Mutations in a nanobody designed against a Paenibacillus AsnC/Lrp protein

The starting design was a 119-residue nanobody (VHH), modelled mainly against the β-strands of its target, a transcription regulator AsnC/Lrp ligand binding domain-containing protein from Paenibacillus. All structures and outcomes were computed predictions, and nothing was measured in the laboratory.

Target sequence: MDHTFLIVKVAEQEQLHTVIRTLKQHMLAPLVAWKTPGKRHRSHLILRGDLARLTEAKLLLGGLMSAQSIEMDFQVLMLAS

Starting design: EVQLVESGGGLVQPGRSLTLSCAASGFTFDELVDGWYRQAPGKQRELVAAIVVAITDYPDSVKGRFTISRDNAKNSIYLQMNSLRPEDTALYYCARSGDGGDFETNAVWGQGTQVTVSS

Predicted starting complex, target first:
């Protein structure tokens, strides 16, 4: 059984809401989001899904990065069952 | 009905270590997101450790000193606190998310366990 996740780090804390809202509008609501006090790239969200769903999310967020100058980092995590 | 119960708090001297435990019950499956928060008098509650899937995250104020871990077989979450400082004095809460979205907004919270670091 595949457990696949997309971890997104948003550079600016104030932009986290915009990212979450965009994902929800495309039925890609994150599993969870959180903010950790500190430096930039401390706003996180995680999506769970299959490869197709996570690819769609990365494409959507890539467009958002370009269109609104929102800096984000991505990491894919796969866990064995 | 879901429940989180913290334990392990107490009065300790600066520089010492303490392990907090959080017993979870009533959840229908393992949650992917657990956290420890703390709140000192007159301050806002702040995250001190998160464990999300296989990722741990800590604010700089505790990074390298605090470690969150999870034992799914015992349905328990732990916070190992080393090199404790007086500024770590706070009420410590265990939290587990049952819903998507913002963790702090959607979490189930325990009642808290007091940690006091004083000479």
């Amino acid at each position: 059984m595949d457990h696949t996740f997309l971890i997104v780090k948003v550079a600016e804390q104030e932009q986290l809401h915009t990212v979450i809202r965009t994902l929800k509008q495309h039925m890609l609501a994150p599993l969870v989001a959180w903010k950790t006090p500190g430096k930039r790239h401390r706003s996180h969200l995680i999506l769970r899904g299959d490869l197709a769903r996570l690819t769609e999310a990365k494409l959507l967020l890539g467009g958002l990065m370009s269109a609104q100058s929102i800096e984000m980092d991505f990491q894919v995590l796969m866990l064995a069952s | 009905e879901v429940q989180l119960v913290e334990s392990g708090g107490g009065l300790v001297q600066p520089g010492r270590s303490l392990t907090l435990s959080c017993a979870a019950s009533g959840f229908t499956f393992d949650e992917l997101v657990d956290g420890w928060y703390r709140q000192a008098p007159g301050k806002q509650r702040e995250l001190v450790a998160a464990i999300v899937v296989a990722i741990t995250d800590y604010p700089d104020s505790v990074k390298g000193r605090f470690t969150i871990s999870r034992d799914n077989a015992k349905n328990s979450i732990y916070l190992q606190m080393n090199s404790l400082r007086p500024e770590d004095t706070a009420l410590y809460y265990c939290a587990r998310s049952g819903d998507g979205g913002d963790f702090e907004t959607n979490a189930v919270w325990g009642q808290g366990t007091q940690v006091t670091v004083s000479s």

Numbering runs sequentially along each chain rather than by an antibody scheme. In the binder's CDR1 loop, L32 and V33 rested on target F5 and V32, respectively. In CDR2, V52, V53 and I55 covered a hydrophobic surface formed by target F5, I7, W34, I46, L77 and L79. Binder D57 and framework D60 formed salt bridges with target R42, while the backbone of CDR3 was hydrogen-bonded to that of target A33. Each candidate was made from, and compared with, the best design so far, called the incumbent.

The first candidate changed G to I at position 101 in CDR3, where the glycine shared a backbone hydrogen bond with target A33. Relative to the incumbent, predicted binding deteriorated. No reliable pose emerged, so new contacts could not be assigned. Isoleucine branches close to the backbone and may have restricted a loop shape that glycine allowed.

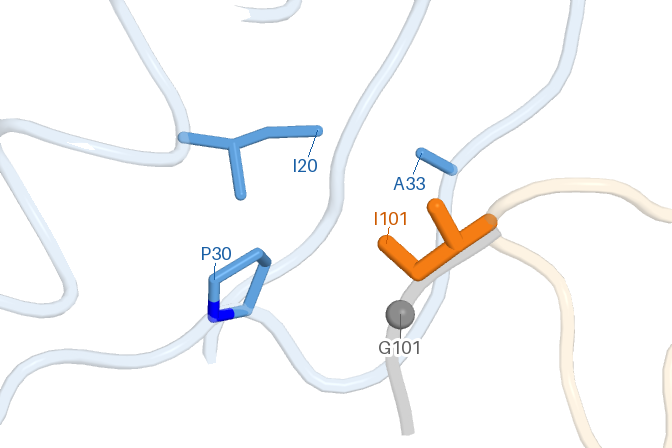
G to I at position 101 near target I20, P30 and A33, with the old side chain gray, the new one orange and target residues blue. Each close-up shows one of several predicted models, with close polar atoms joined by dashes; the description keeps to bonds found in a majority of the models.

The second candidate changed F to L at position 103 in CDR3. The phenylalanine lay against target V32, and its backbone paired with target A33. Predicted affinity went down, and the binder could not be placed with confidence. The smaller side chain may have given the loop less support.

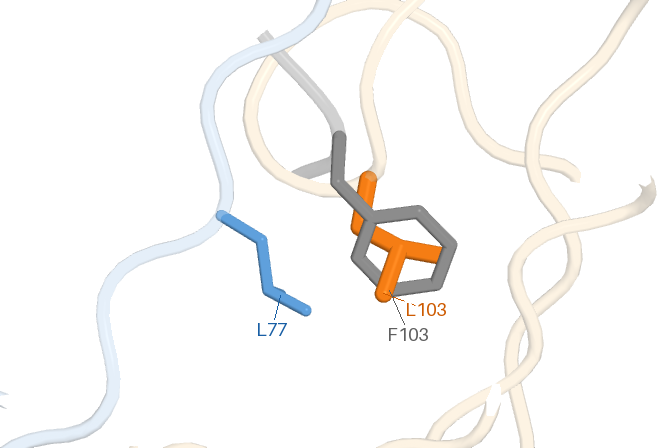
F to L at position 103, with the old binder laid onto the new pose and target L77 drawn.

The third candidate changed L to F at position 32, a CDR1 residue touching target F5. Modelled binding fell, and the pose was uncertain. Although two aromatic rings can pack well together, the larger, stiffer side chain may have lacked room here.

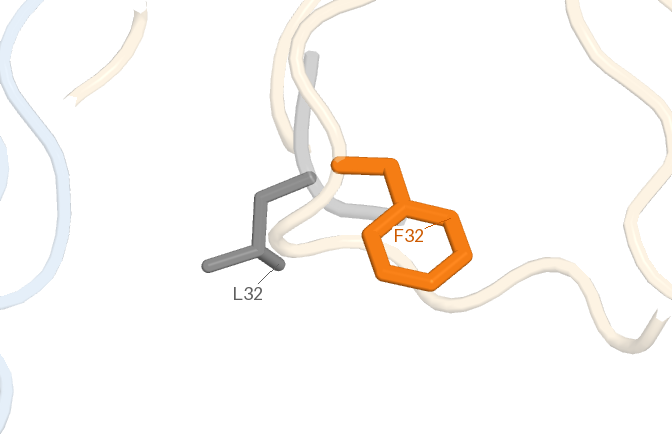
L to F at position 32, with the old binder laid onto the new pose and no target residue close enough to draw.

The fourth candidate changed V to F at position 52 in CDR2, where valine contacted target W34 and I46. Predicted binding improved, and this candidate became the incumbent. The ring kept the contact with target I46 and, in place of W34, reached F5, I7 and L77, probably covering the hydrophobic surface more fully. Elsewhere, binder V33 gained contact with target W34, binder D57 met target H44, and binder G100 formed a backbone hydrogen bond with target L31. Binder V53 lost contact with target F5.

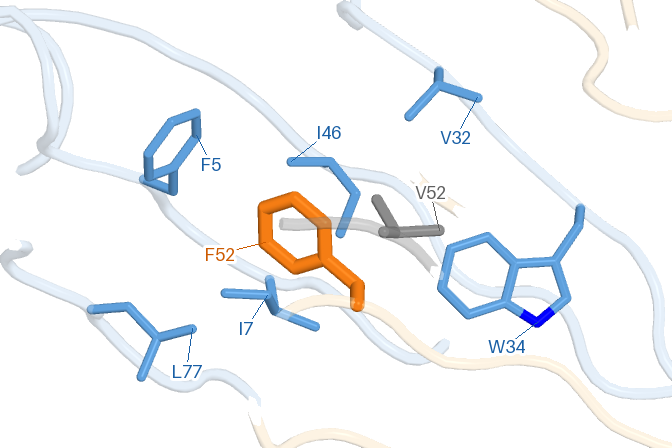
V to F at position 52, with target F5, I7, V32, W34, I46 and L77.

The fifth candidate changed F to L at position 52, replacing the ring that spanned target F5, I7, I46 and L77. Predicted affinity went down, so F52 was retained. Leucine reached only target I46, suggesting that this site needed the breadth of the ring as well as hydrophobicity.

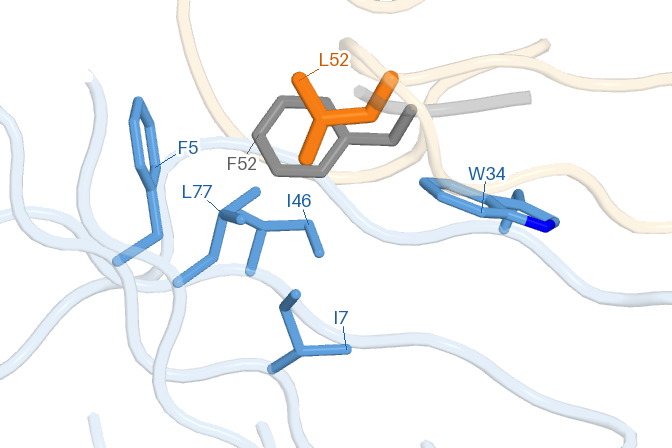
F to L at position 52, with target F5, I7, W34, I46 and L77.

The sixth candidate changed G to L at position 101, where the glycine now made backbone hydrogen bonds with target L31 and A33. Modelled binding rose, and L101 was carried forward with F52. Leucine preserved the bond to target A33 and packed against I20, P30, V32 and A33. This nonpolar burial apparently outweighed the loss of the backbone bonds to target L31 and of the contact between binder F52 and target I7. Leucine branches farther from the backbone than isoleucine, which may explain their different outcomes, although isoleucine was tested before F52 was present.

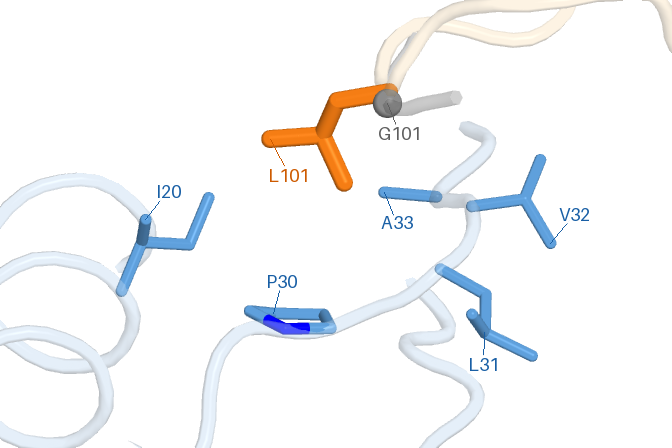
G to L at position 101, with target I20, P30, L31, V32 and A33.

The seventh candidate combined V to L at position 53 with D to H at position 57, both in CDR2. The valine touched target L77 and L79. The aspartate hydrogen-bonded to target T36, lay against T36 and H44, and formed a salt bridge with R42. Relative to the incumbent, predicted binding deteriorated sharply, with no dependable pose. Losing the negative charge beside target R42 was a plausible cause, but the effects of the two mutations could not be separated.

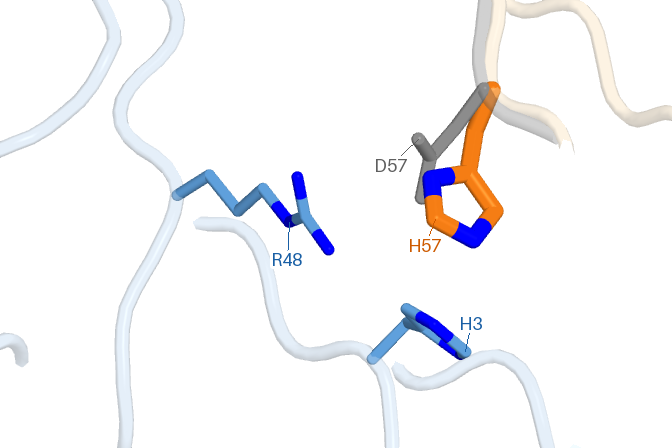
D to H at position 57, with the old binder laid onto the new pose and target H3 and R48 drawn.

The eighth candidate changed S to A at position 97, a CDR3 residue that only grazed target V32. Predicted affinity went down. Alanine made the same marginal contact, so the explanation seemed to lie elsewhere. Binder L101 lost its packing against target V32 and A33, and binder F103 lost its contact with target V32, although binder E31, F52 and I55 gained contacts. The serine hydroxyl may have helped hold CDR3 in shape.

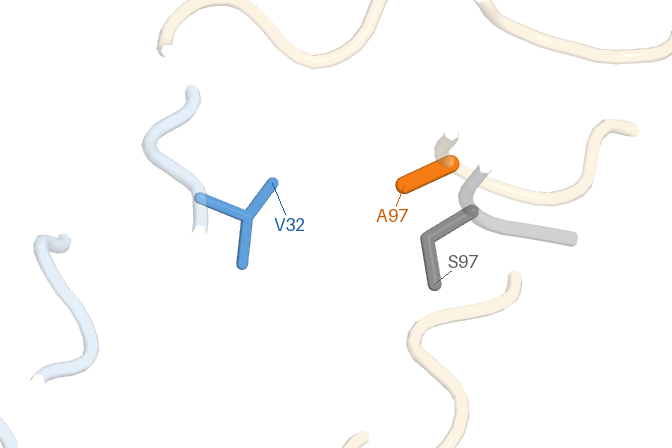
S to A at position 97, with target V32.

The ninth candidate changed A to Y at position 50 in CDR2, where the alanine sat against target W34. Modelled binding fell steeply, and no trustworthy pose was obtained. Tyrosine was probably too large for the space beside the target's tryptophan.

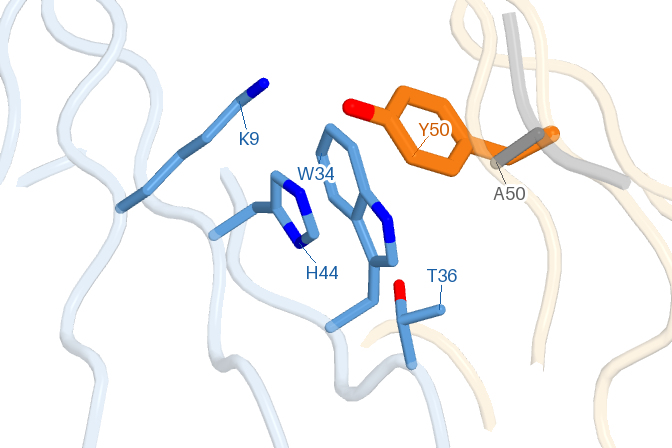
A to Y at position 50, with target K9, W34, T36 and H44.

The tenth candidate changed S to M at position 97, again replacing the serine at the edge of target V32. Predicted binding deteriorated greatly against the incumbent. Methionine reached target W34, and some contacts formed elsewhere, but binder L101 lost its packing against target P30 and V32 and its backbone bond to A33. As with alanine, the mutation appeared to disturb how the rest of CDR3 sat.

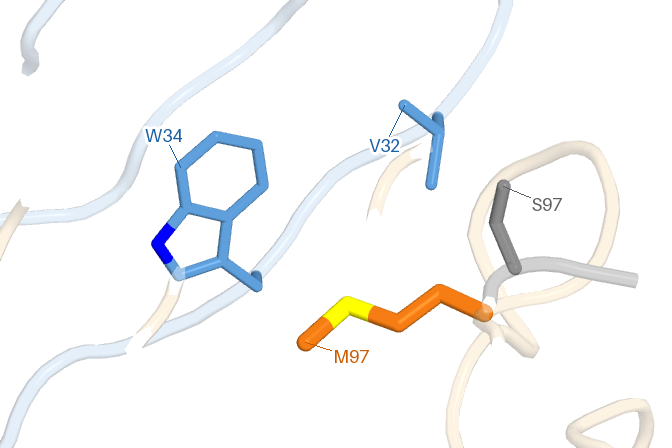
S to M at position 97, with target V32 and W34.

The eleventh candidate repeated F to L at position 103, now alongside F52 and L101. Here the phenylalanine contacted target V32 and W34 and bonded to the backbone of A33. Predicted affinity again went down. Leucine kept the backbone bond and the contact with target W34 but lost V32, suggesting that it was too small to bridge the two side chains.

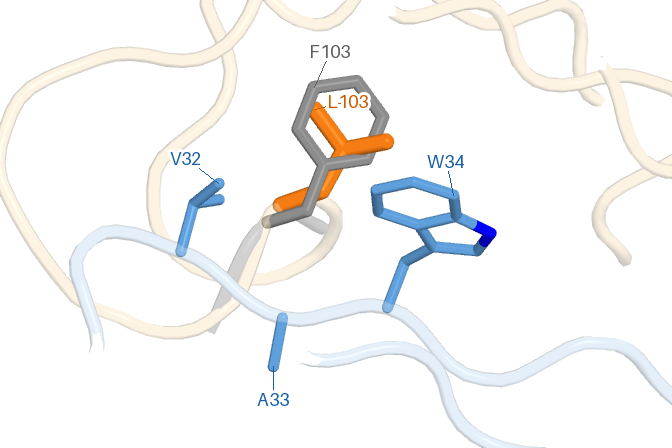
F to L at position 103, with target V32, A33 and W34.

The twelfth candidate combined A to V at position 50 with F to I at position 52. The alanine touched target W34, and the phenylalanine touched target F5, I46 and L77. Modelled binding fell. Valine still met target W34, and binder D57 gained a hydrogen bond to target H44, but isoleucine contacted only target I46. The reduced coverage resembled that of leucine at position 52 and may have contributed, though a cost from valine could not be excluded.

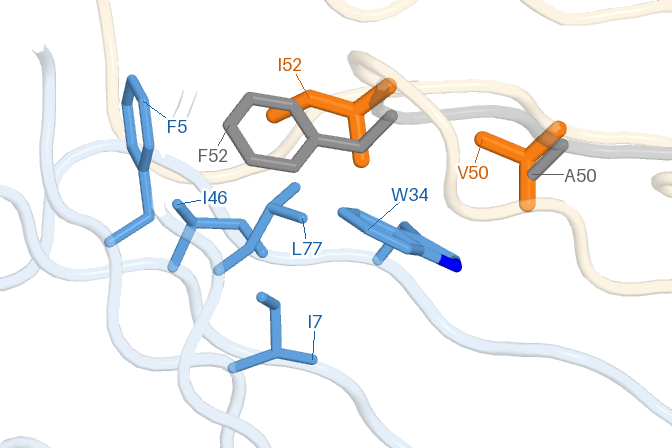
F to I at position 52 and A to V at position 50, with target F5, I7, W34, I46 and L77.

The thirteenth candidate changed F to W at position 103, where the ring lay across target V32 and W34. Relative to the incumbent, predicted binding deteriorated sharply. Tryptophan only brushed target V32, A33 and W34, and binder L101 lost both its packing and its backbone bond with target A33. The larger ring system probably kept the loop from settling against the strand.

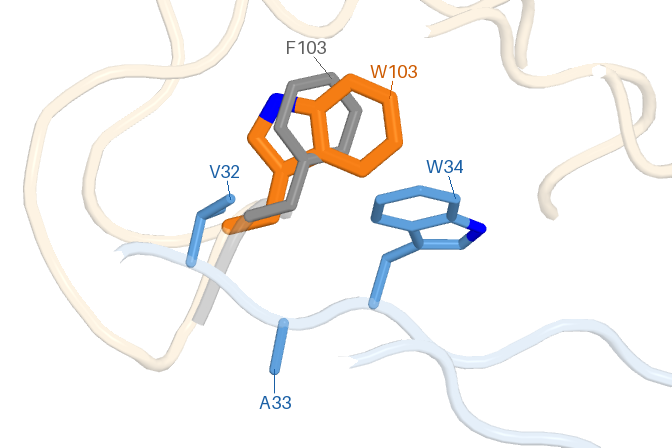
F to W at position 103, with target V32, A33 and W34.

The fourteenth candidate changed F to V at position 103, replacing the same ring beside target V32 and W34. Predicted affinity went down by a large margin. Valine made only a glancing contact with target A33, whose backbone now bonded to binder G100. Binder E31, F52 and L101 lost contact with target F5, L77 and I20, respectively. These scattered losses suggested that F103 helped set the position of the whole binder.

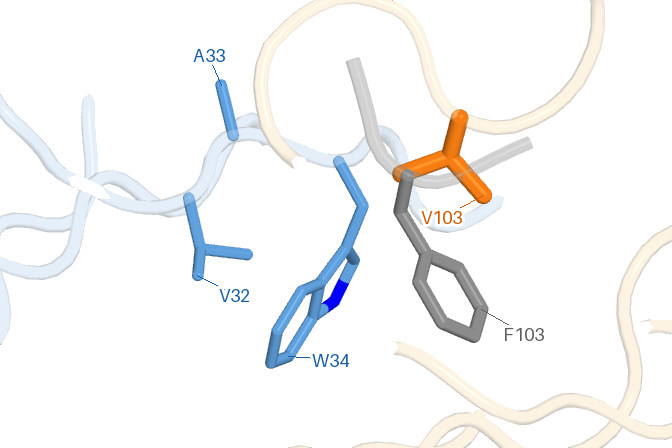
F to V at position 103, with target V32, A33 and W34.

The fifteenth candidate combined D to F at position 30 in CDR1 with P to A at position 59 in CDR2. The aspartate scarcely reached target L79, while the proline rested on target T36 and P37. Modelled binding rose, and both mutations were carried forward. The new ring packed against target H3, F5 and L79, and the alanine retained target P37. Binder L47 gained contact with target W34, and binder D57 gained hydrogen bonds to target W34 and H44. Added packing, removal of a charge or a more adaptable CDR2 backbone could each have contributed.

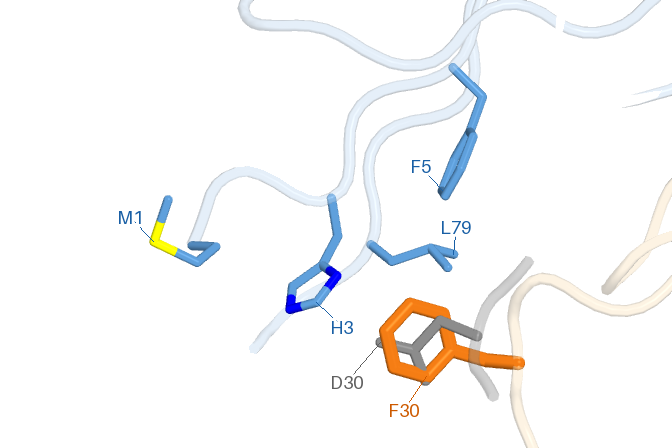
D to F at position 30, with target M1, H3, F5 and L79.

The sixteenth candidate changed F to S at position 30, removing the ring that touched target H3, F5 and L79. Predicted binding remained essentially unchanged, and the incumbent was kept. Serine made only faint contact with target L79, so the ring's packing appeared dispensable. The preceding gain may instead have come from A59, from removing the aspartate, or from both.

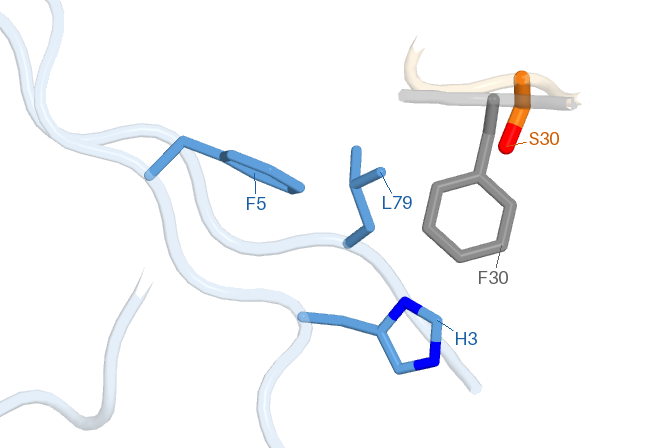
F to S at position 30, with target H3, F5 and L79.

The seventeenth candidate combined D to S at position 57 with Y to N at position 58 in CDR2. The aspartate hydrogen-bonded to target W34, T36 and H44 and formed a salt bridge with target R42, which also bonded to the tyrosine's backbone. Predicted affinity went down. Serine kept only the bond to target W34, and asparagine merely skirted target T36, P37 and R42. Loss of this polar network was the likely cause, although neither mutation was tested alone.

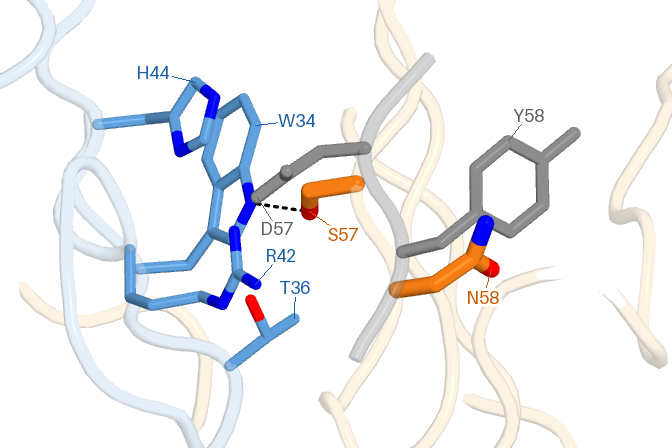
D to S at position 57 and Y to N at position 58, with target W34, T36, R42 and H44.

The best design overall was the fifteenth candidate, carrying D to F at position 30, V to F at position 52, P to A at position 59 and G to L at position 101. Its predicted binding was far better than that of the starting design, and its interface was modelled with moderate confidence.

Final design: EVQLVESGGGLVQPGRSLTLSCAASGFTFFELVDGWYRQAPGKQRELVAAIFVAITDYADSVKGRFTISRDNAKNSIYLQMNSLRPEDTALYYCARSGDGLDFETNAVWGQGTQVTVSS

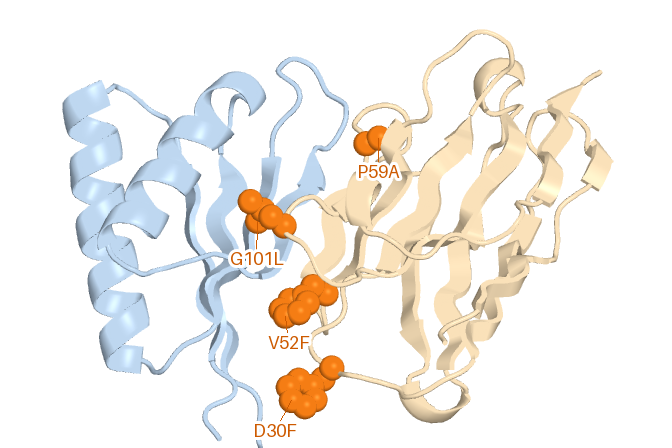
The final complex, with the target pale blue, the binder pale orange and the side chains that differ from the start as orange spheres.

Taken together, the predictions favored closely fitted hydrophobic side chains on the target's strands. Phenylalanine was preferred at binder position 52, spanning target F5, I46 and L77, and at position 103, bridging target V32 and W34. Leucine at position 101 added packing around target I20 and P30 while CDR3 stayed bonded to the backbone of target A33. The predictions also favored keeping binder D57 and Y58 near target T36, R42 and H44, although that evidence came from paired mutations. Binder position 50 did best with a small alanine and position 97 with serine, while position 30 accepted phenylalanine or serine alongside A59. The predictions argued against smaller aliphatic residues at positions 52 and 103, against alanine or methionine at 97 and, in the starting background, against isoleucine at 101. Extra bulk was likewise disfavored in the form of phenylalanine at 32, tyrosine at 50 or tryptophan at 103.